Biochemist: The target is acylphosphatase from Lactobacillus johnsonii: MKTVTMRVTGLVQGVGFRWTTQMIAQELGITGTVKNNPDGSVSIVAQGDELPLEHFIKKIKASPSVAAHVDHVDLKIIPNTEKFTRFSVVY

The starting design is an 88-residue minibinder: SKADRKTDQAVLDYAKLALFVQDEVKKNGKLSKKIKKDGIKKIKKIQRKVKTLLKIYKADPNADPQYVLYANDFKDAAKALLKKFKAN

Predicted starting complex, target first:
């Protein structure tokens, strides 16, 4: 089990990015959170097994929605200090 | 609440459609005429559901403020997806 943070920039707010991210996470068994940031970027915390988590990251980088456009993903591996039981859209 | 559950279901319907369409464009470079036509129908149906839900939330002084924000964000997302269908 690994935990990553992703800060996603591009056309990612007001385009259903958080909802499609949540659905991808649920399909892959990924837990964590997604939220809009005030600067227009989106922050993701994703927790799961290495292979499903790699697939999740790949899907986000390629944009999960035709309405969205992902310019950059700043990815960091972080310690497993919190266990997530679901993938939630938070505010 | 019943409105909150309907909002969650409408968001799921949107997310399924958006993911399916993204995958089709990646595979085939474009949407087929049938998929585009069916998708526009589905997103317009979703837009009608969101409009109704927003009216319910406006009339309910006990509505969860998070779900009101959620429904308004979803209205914008549905509009953006419809625009993408029409452009493809």
């Amino acid at each position: 089990m690994k935990t990553v943070t992703m800060r996603v920039t591009g056309l990612v707010q007001g385009v259903g990015f958080r909802w499609t991210t949540q659905m991808i996470a649920q399909e892959l068994g990924i837990t964590g959170t997604v939220k809009n940031n005030p600067d227009g970027s989106v922050s993701i915390v994703a927790q799961g097994d290495e292979l499903p988590l790699e697939h999740f990251i790949k899907k986000i980088k390629a944009s999960p929605s035709v309405a969205a456009h992902v310019d950059h993903v700043d990815l960091k591996i972080i310690p497993n200090t919190e266990k997530f039981t679901r993938f939630s859209v938070v505010y | 609440s019943k409105a909150d559950r309907k909002t969650d279901q409408a968001v799921l319907d949107y997310a399924k459609l958006a993911l399916f369409v993204q995958d089709e464009v990646k595979k085939n470079g474009k949407l087929s005429k049938k998929i585009k036509k069916d998708g526009i129908k589905k997103i317009k149906k979703i837009q009608r559901k969101v409009k109704t839900l927003l009216k319910i939330y406006k009339a309910d002084p006990n509505a969860d403020p998070q779900y009101v924000l959620y429904a308004n964000d979803f209205k914008d997302a549905a509009k953006a997806l419809l625009k993408k269908f029409k452009a493809n």

How does it sit on the target?

Structural biologist: The predictions give it no reliable placement. Every structure and binding outcome here is computed rather than measured.

Biochemist: Consider L19D, in the binder's first helix. Does it raise, lower, or preserve predicted binding?

Structural biologist: Lowers it. Neither design has a trustworthy pose, so there are no contacts to compare. Possibly this position needs a nonpolar side chain, and a charged aspartate is costly to bury.

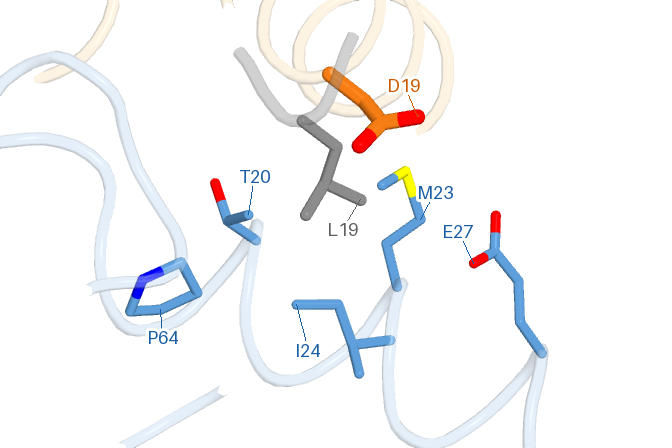
Binder substitution L19D, with the old side chain in gray, the new one in orange, and target T20, M23, I24, E27 and P64 in blue. These views use one predicted model apiece and draw its polar contacts as dashes; the discussion ignores those that don't recur across predictions.

Biochemist: Is L19I an upgrade over the starting design?

Structural biologist: Yes, a predicted upgrade, and it becomes the best design so far. The binder now takes a definite position, with its I19 against T20, M23 and I24 on a target helix. Isoleucine is as nonpolar as leucine but branches closer to the backbone, so shape probably makes the difference.

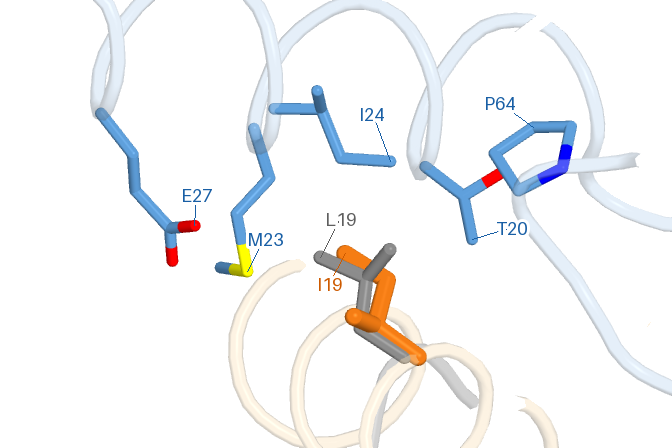
L19I, with target T20, M23, I24, E27 and P64.

Biochemist: Is the A80G variant a stronger or weaker binder than the best design so far?

Structural biologist: Weaker, by prediction. Binder A80, in the third helix, rests on target loop residue V15, and with glycine the pose becomes uncertain. Losing the methyl group may both remove that contact and loosen the helix.

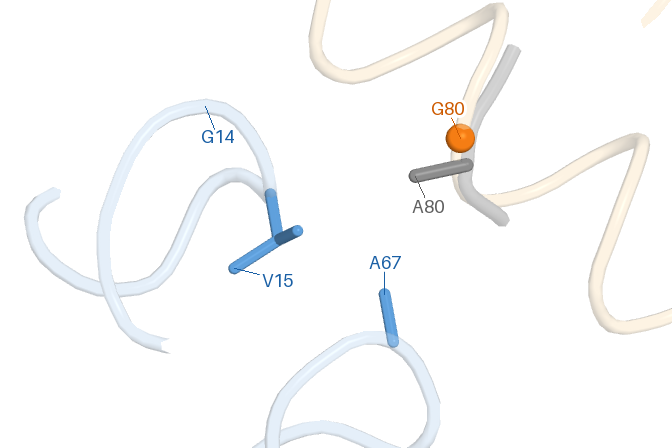
A80G, with target G14, V15 and A67.

Biochemist: What does A77R, in the same helix, do to predicted binding?

Structural biologist: Lowers it sharply. Binder A77 fits against target V15 and W19, whereas the arginine variant cannot be placed reliably. A long, charged side chain probably has no room in that nonpolar spot.

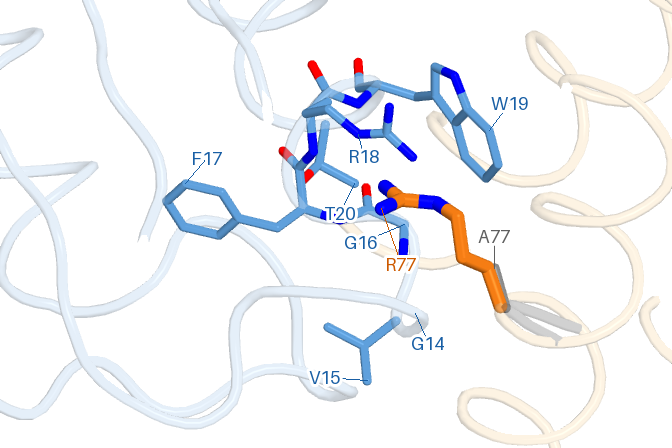
A77R laid onto the earlier design's pose, with target residues G14 through T20.

Biochemist: Is V11L, in the first helix, an upgrade?

Structural biologist: No, a predicted sideways move, so valine stays. Either side chain touches target W19. The binder gains contacts from L12 to target M23 and from Q66 and L69 to target Y91, but its D73, F74 and A77 all part from target W19. Those changes may cancel out.

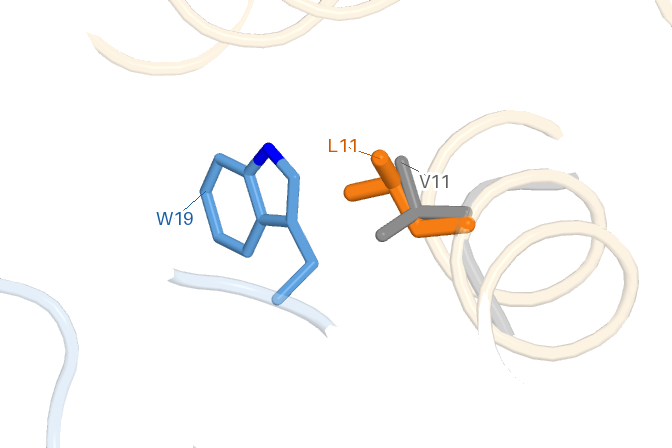
V11L, with target W19.

Biochemist: Does L12K make a stronger or weaker binder?

Structural biologist: Stronger in the predictions, and it is carried forward. Binder L12 only grazes target M23, while lysine lies against it. Lysine's hydrocarbon stem can meet methionine and leave the charged tip in water, which may suit the edge of an interface.

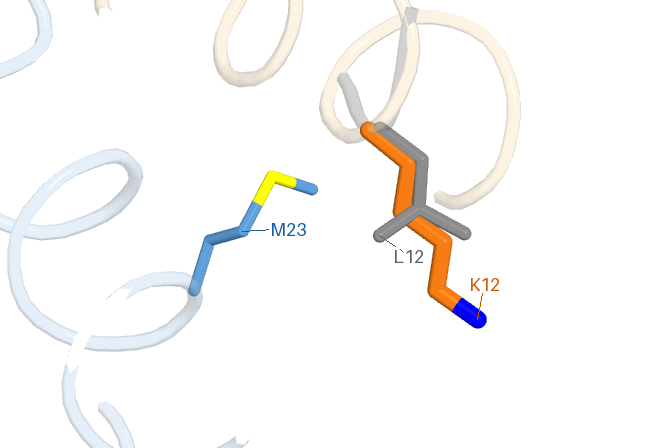
L12K, with target M23.

Biochemist: Consider K12M next. Does it raise, lower, or preserve binding?

Structural biologist: It lowers predicted binding, so lysine stays. Both side chains reach target M23, so the contacts don't explain the difference. That lysine beats both leucine and methionine suggests its charge or tolerance of water matters.

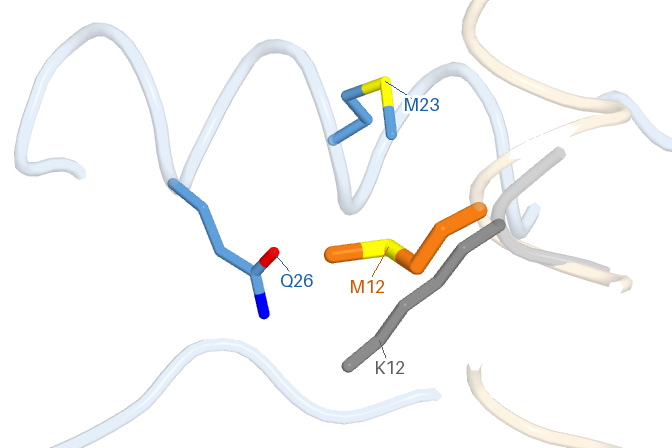
K12M, with target M23 and Q26.

Biochemist: Is L81W, in the third helix, an upgrade over the best design so far?

Structural biologist: No, a large predicted downgrade. Binder L81 meets target loop residue A67, and with tryptophan there is no dependable pose. The rigid double ring is probably too bulky to lie against that loop.

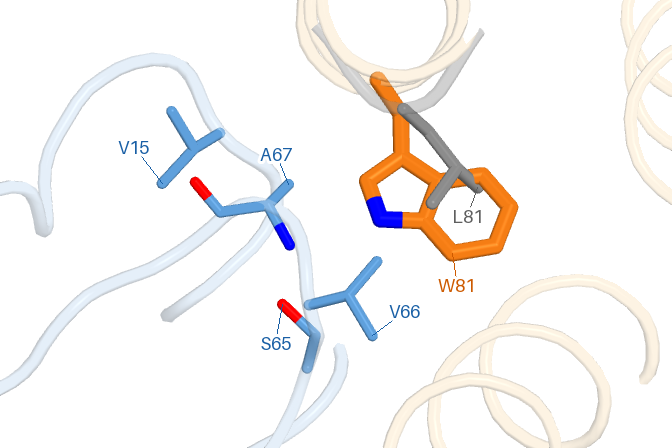
L81W, with target V15, S65, V66 and A67.

Biochemist: Is the I19T variant stronger or weaker?

Structural biologist: It is expected to be weaker. Threonine still touches target T20, M23 and I24, though binder K12 loses target M23. It keeps isoleucine's branching but is smaller and carries a hydroxyl, so this patch seems to need nonpolar bulk as well as shape.

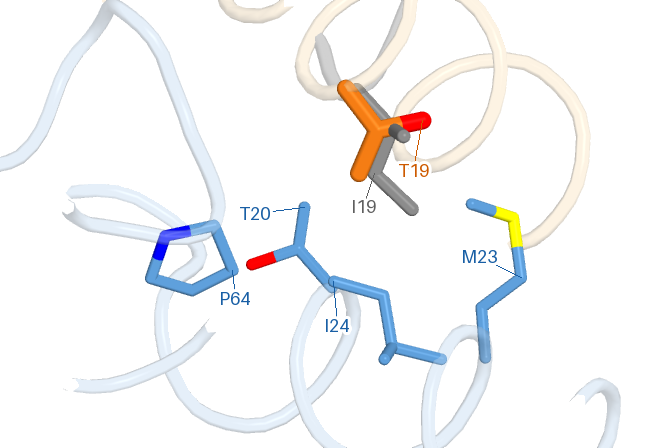
I19T, with target T20, M23, I24 and P64.

Biochemist: Does D76E raise, lower, or preserve predicted binding?

Structural biologist: Preserves it, and aspartate stays. From the binder's third helix, either acid merely brushes target G14. The extra methylene keeps the charge and apparently finds nothing more to hold.

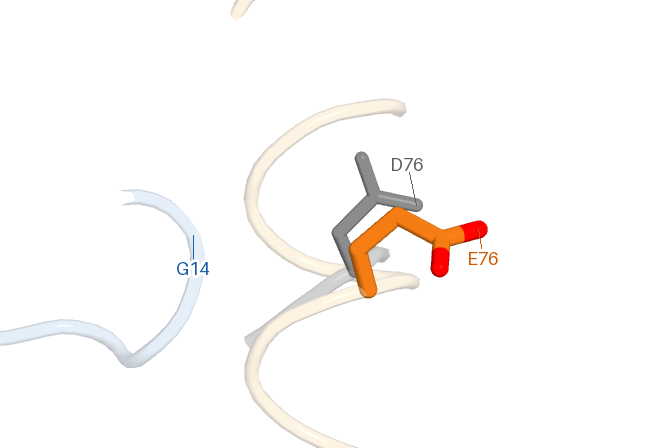
D76E, with target G14.

Biochemist: Is Y14L, in the first helix, an upgrade?

Structural biologist: No, the computed result is a steep downgrade. Binder Y14 hydrogen-bonds to the backbone of target V15 and lies against target G16 and W19. With leucine, the placement becomes unreliable. Leucine has neither the ring nor the hydroxyl, and this variant cannot tell us which loss matters more.

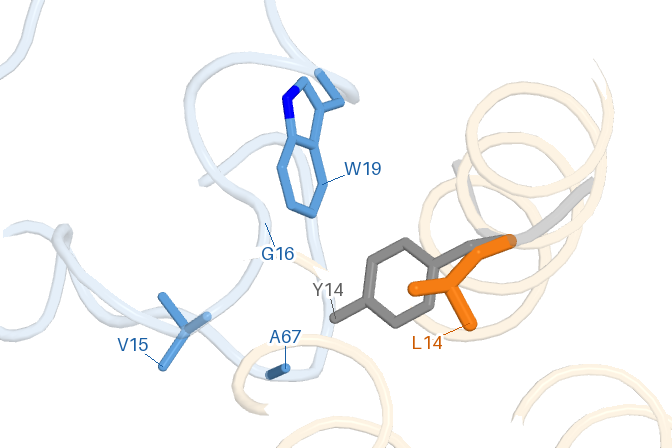
Y14L laid onto the earlier design's pose, with target V15, G16, W19 and A67.

Biochemist: Is Q22R, farther along that helix, stronger or weaker than the best design so far?

Structural biologist: Far weaker, as modelled. Like glutamine, arginine hydrogen-bonds to the backbone of target A62 and S63 and touches target P64, S65 and V66. Elsewhere, though, binder D23 loses its salt bridge to target K59, binder K26 leaves target A62, and binder L81 leaves target A67. Accommodating the longer, charged side chain may disturb the surrounding fit.

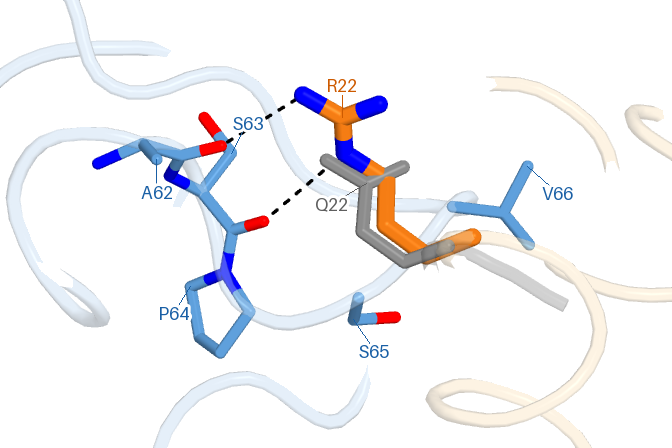
Q22R, with target residues A62 through V66.

Biochemist: Consider Y70I, in the third helix. What happens to predicted binding?

Structural biologist: It rises, making this the best design so far. Binder Y70 leans on target W19, whereas isoleucine meets target Y91, which binder Q66 now reaches too. The smaller nonpolar side chain may let this part of the helix settle against the target's terminal tyrosine.

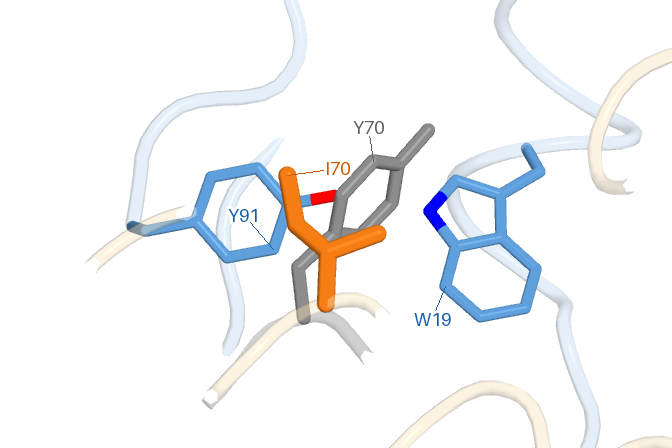
Y70I, with target W19 and Y91.

Biochemist: Is F74L, one turn along, an upgrade on that?

Structural biologist: Yes, a large predicted upgrade, and it is kept. Both side chains contact target W19. The binder actually loses contacts, from K12 to target M23, A77 to target W19 and A80 to target V15, so the contacts don't account for the gain. Leucine may simply fit beside the tryptophan better than a rigid phenyl ring does.

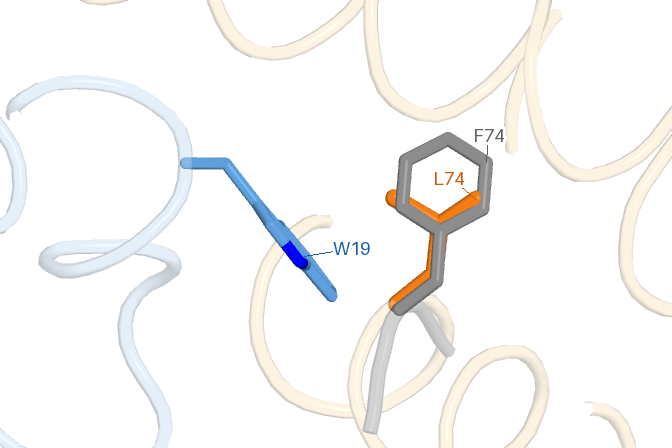
F74L, with target W19.

Biochemist: Is the A77L variant stronger or weaker?

Structural biologist: Much weaker, by prediction. Binder A77 now touches only target V15, and leucine adds target G16 and W19. Binder K12 also regains target M23, and binder I70 reaches target W19. However, the salt bridge from binder D73 to target R18 breaks, and binder L81 loses target A67. As with arginine, I suspect crowding, with the larger side chain wedging the helix out of position.

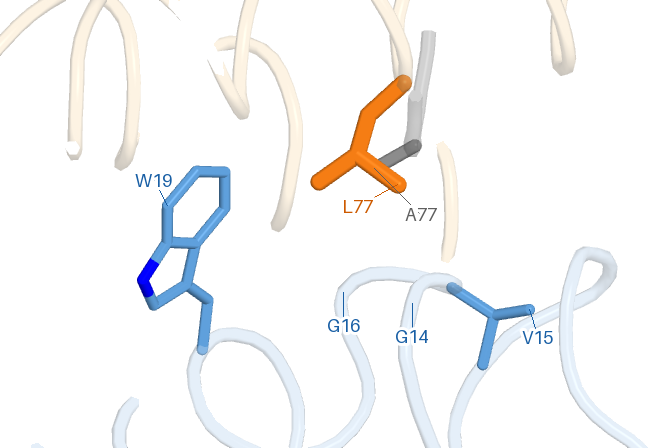
A77L, with target G14, V15, G16 and W19.

Biochemist: Does Q22N raise, lower, or preserve binding?

Structural biologist: It preserves predicted binding, so glutamine stays. Asparagine still touches target P64, S65 and V66, but bonds to the backbone of S63 and V66 instead of A62 and S63. Binder K26 gains a hydrogen bond to the target's S63 backbone, and binder K84 meets target A67. In exchange, binder A18 loses its backbone hydrogen bond with target V66, and binder D23 its salt bridge with target K59. The shorter amide seems to offer an equivalent arrangement, so that salt bridge alone is unlikely to explain the Q22R result.

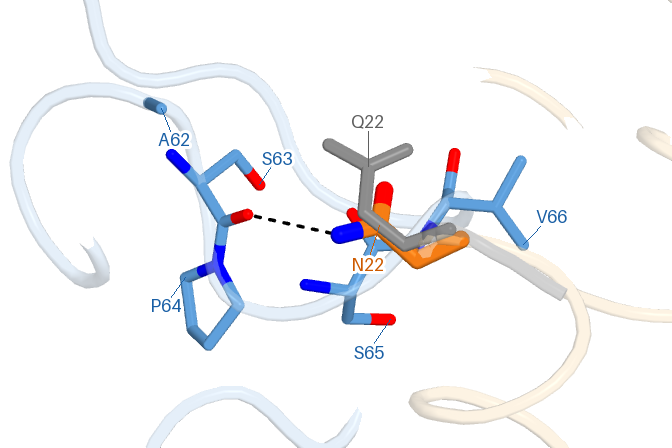
Q22N, with target residues A62 through V66.

Biochemist: Is D76T an upgrade over the best design so far?

Structural biologist: No, a sideways move in the predictions, and it is not kept. Threonine sits more closely on target G14 than aspartate does, and binder K12 regains target M23, with no clear benefit. The negative charge here appears dispensable.

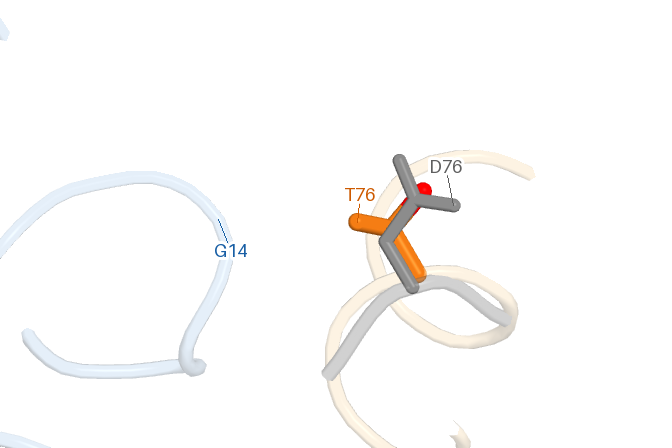
D76T, with target G14.

Biochemist: Which design is best overall?

Structural biologist: The one carrying L12K/L19I/Y70I/F74L, which has a confidently modelled interface and is predicted to bind far better than the start. Its sequence is: SKADRKTDQAVKDYAKLAIFVQDEVKKNGKLSKKIKKDGIKKIKKIQRKVKTLLKIYKADPNADPQYVLIANDLKDAAKALLKKFKAN

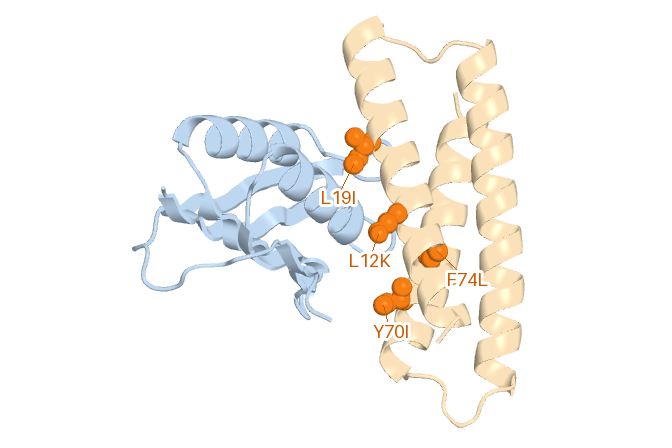
The whole final complex, with the target in pale blue, the binder in pale orange, and the side chains that differ from the start as orange spheres.

Biochemist: So what does this target want from a binder?

Structural biologist: The predictions favor two helices presenting closely fitted nonpolar side chains to the target helix that carries W19. Binder V11, Y14, A15, D73 and L74 gather around that tryptophan, with leucine much preferred to phenylalanine at 74. Isoleucine suits binder position 19, against target T20, M23 and I24, and position 70, against target Y91.

Polar contacts flank that patch. The predictions favor tyrosine at binder position 14, bonding to the target's V15 backbone, and an amide at 22, either glutamine or asparagine, bonding to the backbone around target S63. The best design also pairs binder D23 with target K59, binder D73 with target R18, and the backbones of binder A18 and target V66, though no substitution tests those binder positions directly. Lysine is preferred at binder position 12, despite having no contact in the final complex, while 76 accepts aspartate, glutamate or threonine.

Where the third helix meets the target loops at V15 and A67, the predictions favor keeping binder A77, A80 and L81. They argue against bulky residues at binder position 77, glycine at 80, tryptophan at 81, leucine at 14, arginine at 22, and aspartate or threonine at 19. Overall, they seem to reward a side chain that fits its space more than one that simply touches more of the target.